The target is a YdhG-like domain-containing protein from Dietzia timorensis. Its binding site spans several strands and their adjoining loops, where exposed tryptophans and a terminal methionine lie among lysines and histidines.

Target sequence: MAKPTTIDEYIAPLTPEQAESIEEFRRLGHSAVPDAEEAVKWGHPAIVHPRGTILFVFSAHAKHASIAFTPSTREHFDAQLTDYSTGKGSVKLPYTQEIPSALIKEMMSFRLREFEDDGVLWM

Starting binder, a 76-residue minibinder: SNHLTDEELADEYPPEAIDAMFEVRDRALREGLTRAEFQRLKEEKAREFARISPALARQFLSMFEENPEFLKRLPQ

The two are predicted to dock like this:
């Protein structure tokens, strides 16, 4: 099967719970980021700023969804993320828990502001 | 979290590769690595990923290839 090139193509083979999570991140991304552009980066959904930087990348896995931000964004929310497994920029969201949509949207908004106000790029 | 099997690592691929990319980037900046030292560090990590999956190694390396401007942040 060909690798997906759109988020719709990425979602198509997913289970219902996987698709629901990806669609929620997608919805939140468009809510938090005016004029958000969609992309597929390294085989996974991404929201890209119109000026070209990746804002965040999200993915579905067997037992959890994941969303990755810059380390500066992820670290800013350390106190609110103690109940989740995290990496340098990533947050894992088990399908057995409700997505904390308000927190995720806050993180998305923070990532947008750090780029627009402070020039923090993805790389 | 617990030690992951090779199959569980494959399931985690985009988060692990992205997190590793950030770790390599941040180490290069923190330690003031030259471009040559950074290339060696990047290749070393890619070889570690290749033992799990050649696809993970290629994915990891592509994150840097798609952002060539990063090298300008490092000393010659």
């Amino acid at each position: 099967m060909a690798k997906p090139t759109t988020i719709d193509e990425y979602i198509a083979p997913l289970t219902p719970e996987q698709a629901e999570s990806i669609e929620e991140f997608r919805r939140l991304g468009h809510s938090a980021v005016p004029d958000a552009e969609e992309a597929v980066k390294w085989g996974h959904p991404a929201i890209v700023h119109p000026r070209g930087t990746i804002l965040f990348v999200f993915s579905a896995h067997a037992k959890h969804a994941s969303i990755a931000f810059t380390p500066s964004t992820r670290e800013h929310f350390d106190a609110q993320l103690t109940d989740y497994s995290t990496g340098k920029g990533s947050v894992k969201l088990p399908y057995t828990q409700e997505i904390p949509s308000a927190l995720i949207k806050e993180m998305m908004s923070f990532r947008l502001r750090e780029f627009e106000d402070d020039g923090v790029l993805w790389m | 979290s617990n030690h992951l099997t090779d199959e569980e690592l494959a399931d985690e691929y985009p988060p692990e590769a992205i997190d590793a990319m950030f770790e390599v980037r941040d180490r290069a900046l923190r330690e003031g690595l030259t471009r040559a030292e950074f290339q060696r560090l990047k290749e070393e990590k890619a070889r570690e990923f290749a033992r799990i999956s050649p696809a993970l190694a290629r994915q990891f390396l592509s994150m840097f290839e798609e952002n060539p401007e990063f090298l300008k942040r490092l000393p010659q």

The binder uses mainly helix 1, supported by helix 3. All structures and outcomes here are computed, not measured.

D19L with Q59W leaves a far weaker predicted binder. In helix 1, Asp19 originally hydrogen-bonds to the target loop from Lys88 to Ser90, while Gln59 in helix 3 bonds to the backbone of target Trp42. Both polar groups are replaced, but the candidate cannot be placed reliably, so the blame cannot be divided.

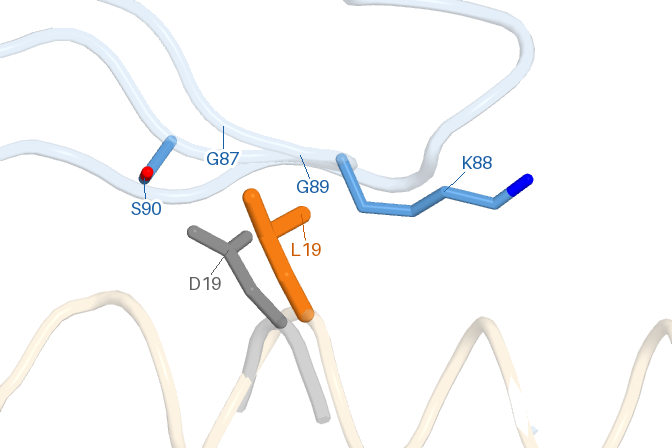
D19L laid onto the earlier pose beside target Gly87 to Ser90, with the old side chain gray, the new one orange and target residues blue. In every panel, a dashed line is a polar contact in that particular model; the text goes by what most predictions agree on, which may be fewer bonds.

The binder is next altered by R25P and R73L, and its modelled grip loosens greatly. These arginines, in helices 1 and 4, normally bond to the backbones of target Trp122 and Met123, respectively. Proline may distort helix 1, though no dependable pose emerges to check that.

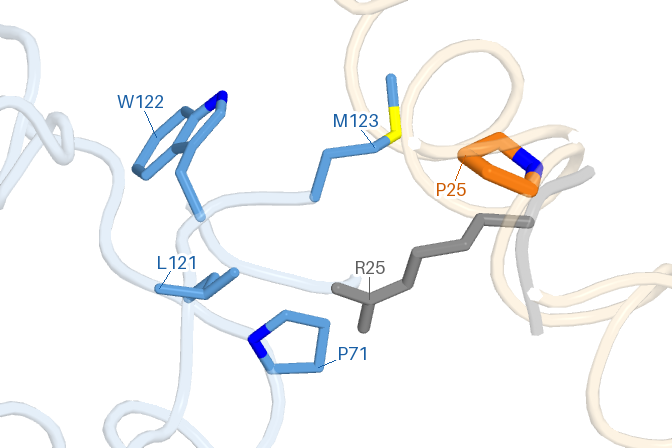
R25P laid onto the earlier pose, near target Trp122 and Met123.

The E12I substitution is roughly neutral for predicted affinity. Helix 1 gives up a hydrogen bond to target His64 and a salt bridge to Lys92, and isoleucine finds no lasting partner. Those polar contacts appear dispensable.

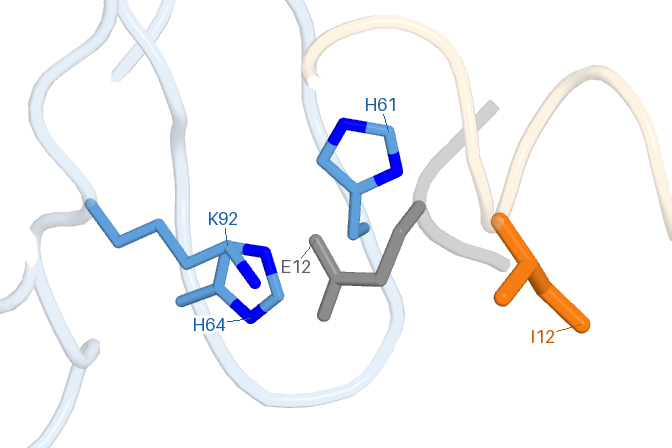
E12I near target His61, His64 and Lys92.

Due to D19V, the computed interaction is badly undermined. The binder adopts a different pose, with valine against target Ile54, Val57 and Trp122. Its side chain cannot accept hydrogen bonds from the target's Lys88 loop, which suggests that aspartate holds the helix in register.

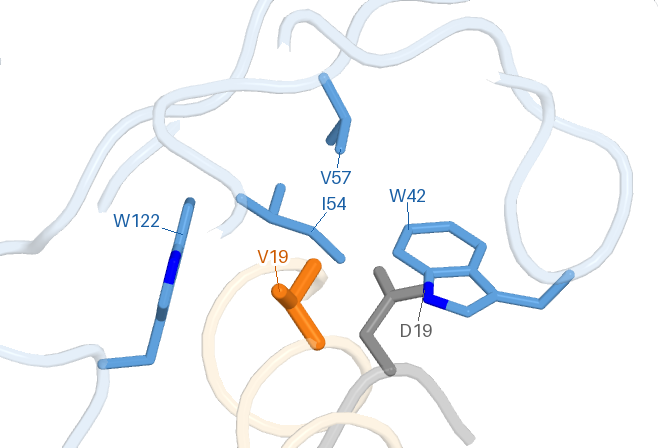
D19V near target Ile54, Val57 and Trp122, with the old binder laid onto the new pose.

S62P makes the binder much weaker in the prediction. Ser62 in helix 3 only grazes target Trp42, and proline makes no stable contact. Binder Arg25 and Arg73 lose their bonds to the target's tail, although Glu16 gains a salt bridge to target Lys92. The damage seems indirect, perhaps through a disturbed helix.

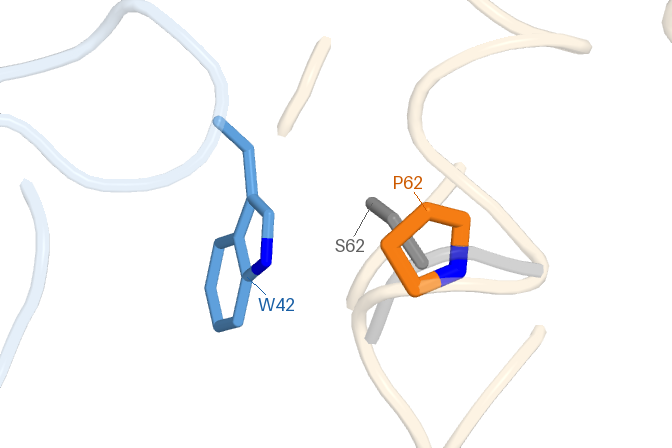
S62P beside target Trp42.

With D11N and R25S, the modelled grip tightens greatly, and this candidate replaces the start as the running best. In helix 1, Asp11's hydrogen bonds to target His61 and Ala62 give way to light contact with His44 and His61. Ser25 loses arginine's bond to target Trp122 and only skims Met123.

Elsewhere, binder Glu7 and Glu16 gain salt bridges to target Lys3 and Lys92, and Phe22 reaches target Gly89, while binder Glu12 and Pro15 lose contacts. The helix may be settling more favorably, but neither mutation can be credited alone.

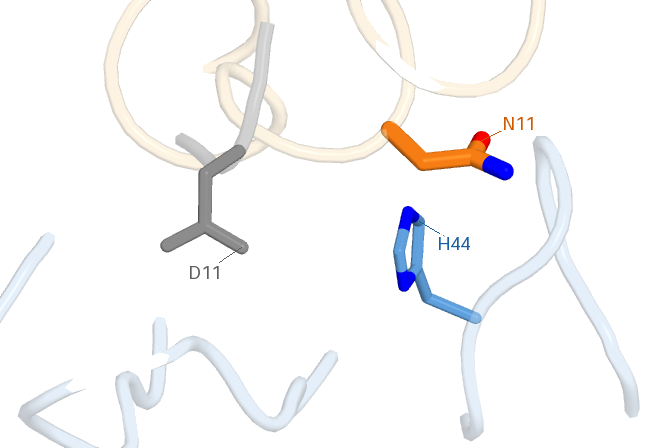
D11N near target His44, with the old binder laid onto the new pose.

On that background, E7D has little effect on predicted affinity. The shorter acid in helix 1 keeps the salt bridge to target Lys3, so either length seems to serve.

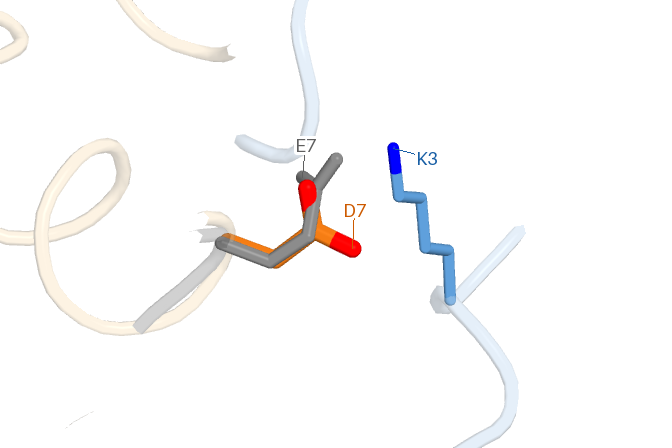
E7D beside target Lys3.

M63L and N67I together severely undermine the computed interaction. Met63 in helix 3 normally rests on target Trp42, and Asn67, in the following loop, on target Met123. Branched side chains may fit poorly, but the candidate's placement is too uncertain for contacts to explain the loss.

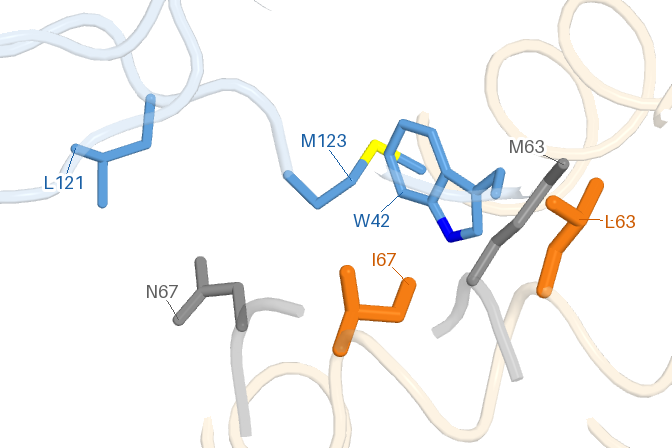
N67I and M63L with target Trp42, Leu121 and Met123.

F22L with F64L gives a far weaker predicted binder, in a shifted pose. In helix 1, leucine keeps Phe22's contacts with target Pro71, Lys88 and Trp122 but loses Phe69, Thr70 and Gly89. In helix 3, Leu64 scarcely reaches target Met123, which Phe64 lies against. Smaller side chains probably underfill these surfaces, though their effects are not separated.

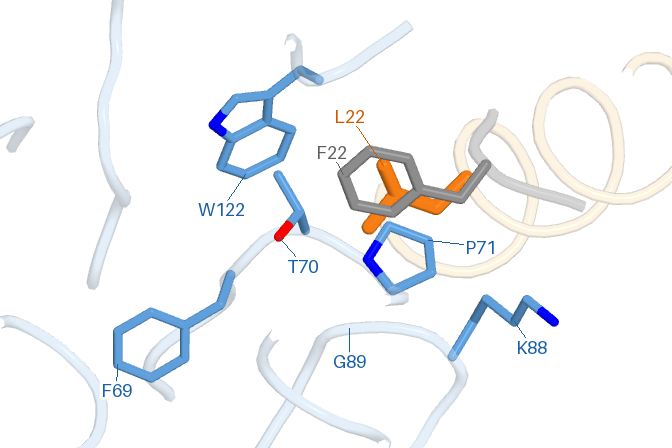
F22L among target Phe69, Thr70, Pro71, Lys88, Gly89 and Trp122.

Altered by N11H and F64S, the binder has a much looser modelled grip. His11 gains a backbone hydrogen bond to target His44, but Ser64 largely lets go of target Met123, and binder Met21 leaves target Trp122. Both candidates lacking Phe64 fare badly, which hints that its ring matters without isolating it.

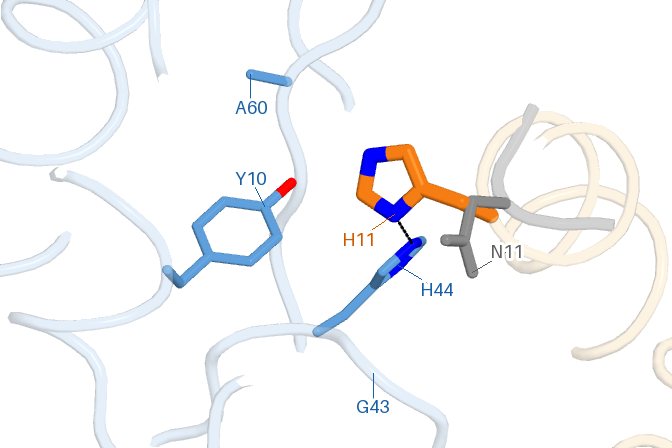
N11H near target Gly43, His44 and Ala60.

The S62Y substitution sharply reduces predicted affinity. Tyrosine does not maintain serine's faint contact with target Trp42, and binder Gln59 loses its hold on that residue. Since proline also fails here, the position probably needs something small that a helix can accommodate.

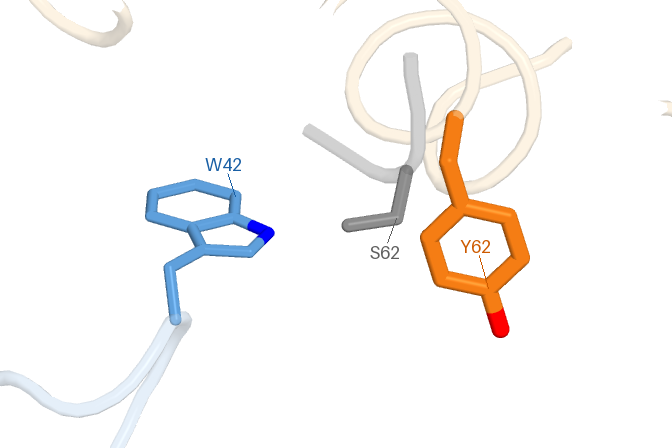
S62Y beside target Trp42.

After M63Q, the computed strength of the interaction is essentially undisturbed. Glutamine lies against target Trp42 as methionine does, although binder Ile18 loses contact with both target tryptophans. A long, flexible side chain may be enough here. The mutation is not carried forward.

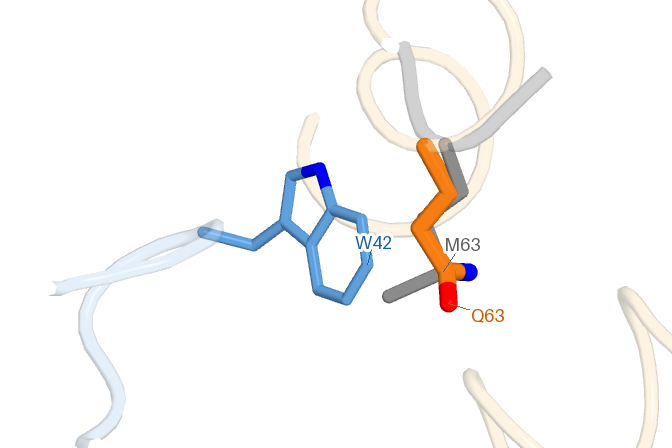
M63Q beside target Trp42.

P14L yields a stronger predicted binder and becomes the running best. Pro14 in helix 1 touches target His44 and His61, whereas leucine lies against His44 and Trp42. Binder Asn11 also gains a backbone hydrogen bond to target His44, and Glu12 bonds to target His61. Covering the exposed tryptophan with a larger nonpolar side chain plausibly contributes.

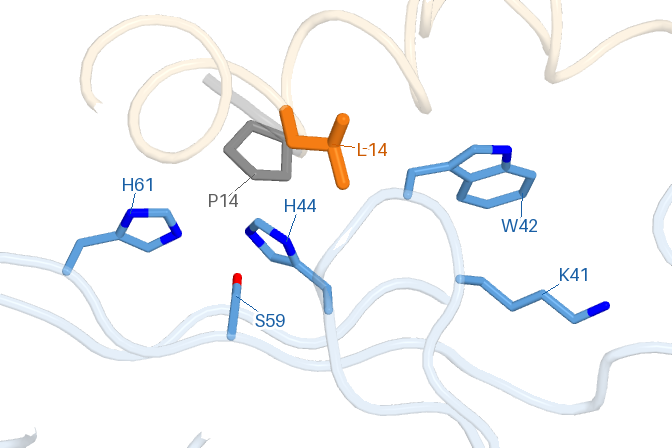
P14L near target Trp42, His44 and His61.

F22E then loosens the modelled grip. Glutamate still touches target Pro71, Lys88 and Trp122 and bonds to the Gly89 backbone, but leaves Phe69 and Thr70. Binder Arg30 also comes close to the like-charged target Lys88, and Glu66 loses its salt bridge to target Lys41. As with leucine, the replacement seems unable to fill the ring's place.

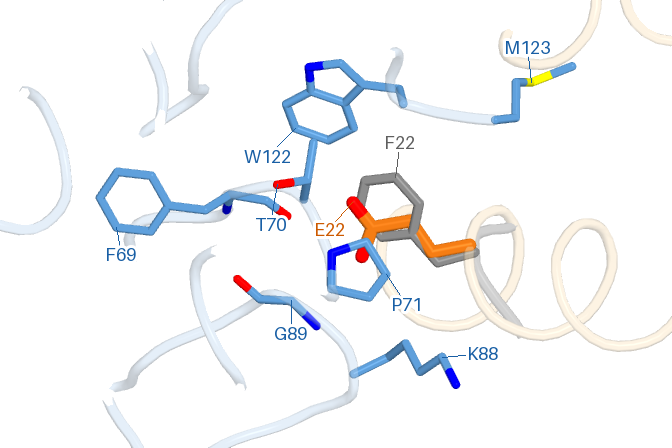
F22E among target Phe69, Thr70, Pro71, Lys88, Gly89 and Trp122.

Q59L and N67V are together about neutral for predicted affinity, so neither is kept. Each gives up a hydrogen bond to the target backbone, but Leu59 stays against target Trp42, and Val67 touches target Trp122 as well as Met123. Nonpolar contact may offset the lost bonds.

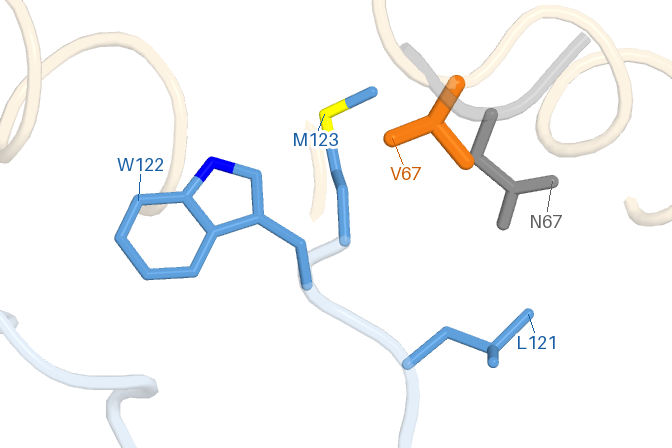
N67V near target Leu121, Trp122 and Met123.

Due to E12F and E66R, the computed interaction is heavily undermined. Phe12 only brushes target His61, to which glutamate hydrogen-bonds. In helix 3, Glu66 pairs with target Lys41 and touches Ile54 and Trp122. Arginine puts a positive charge beside that lysine, despite new contacts with target Trp42 and Gly52. Repulsion is a likely cause, especially as position 12 tolerates isoleucine in the starting design, but E66R is not tested alone.

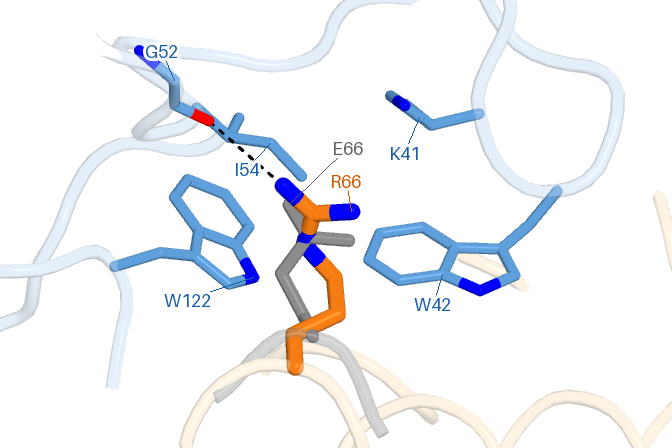
E66R near target Lys41, Trp42, Gly52, Ile54 and Trp122.

The overall best carries D11N, P14L and R25S. It has a confidently modelled interface and is predicted to bind far better than the start.

Final sequence: SNHLTDEELANEYLPEAIDAMFEVSDRALREGLTRAEFQRLKEEKAREFARISPALARQFLSMFEENPEFLKRLPQ

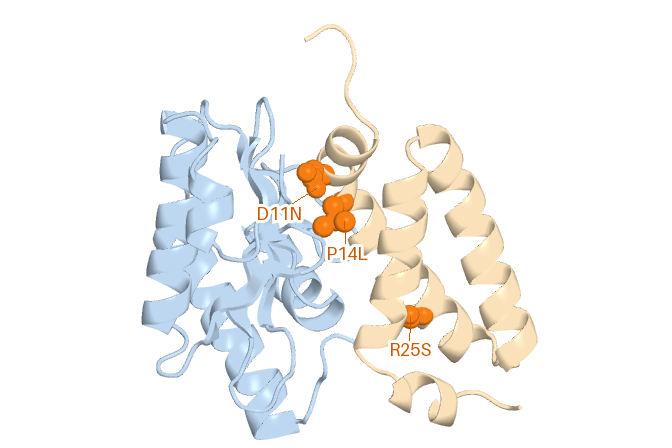
The final complex, target pale blue and binder pale orange, with the side chains from D11N, P14L and R25S as orange spheres.

The predictions favor a helix 1 that presents Asp19 to the target's Lys88 to Ser90 loop and the aromatic Phe22 to the surface around target Pro71 and Trp122. Nonpolar binder residues Leu14, Ile18 and Met21 cover the target's tryptophans and Met123. Around this core, acids at binder positions 7, 16, 26 and 66 meet target Lys3, Lys92, Lys88 and Lys41, respectively.

On the binder, Asn11 and Ser25 are favored as a pair, the small Ser62 is worth keeping, and so probably is Phe64. Positions 7, 12, 59, 63 and 67 accept some substitutions. The changes to avoid are a hydrophobic residue at 19, loss of the ring at 22, proline or bulk at 62, and probably proline at 25 or a positive charge at 66.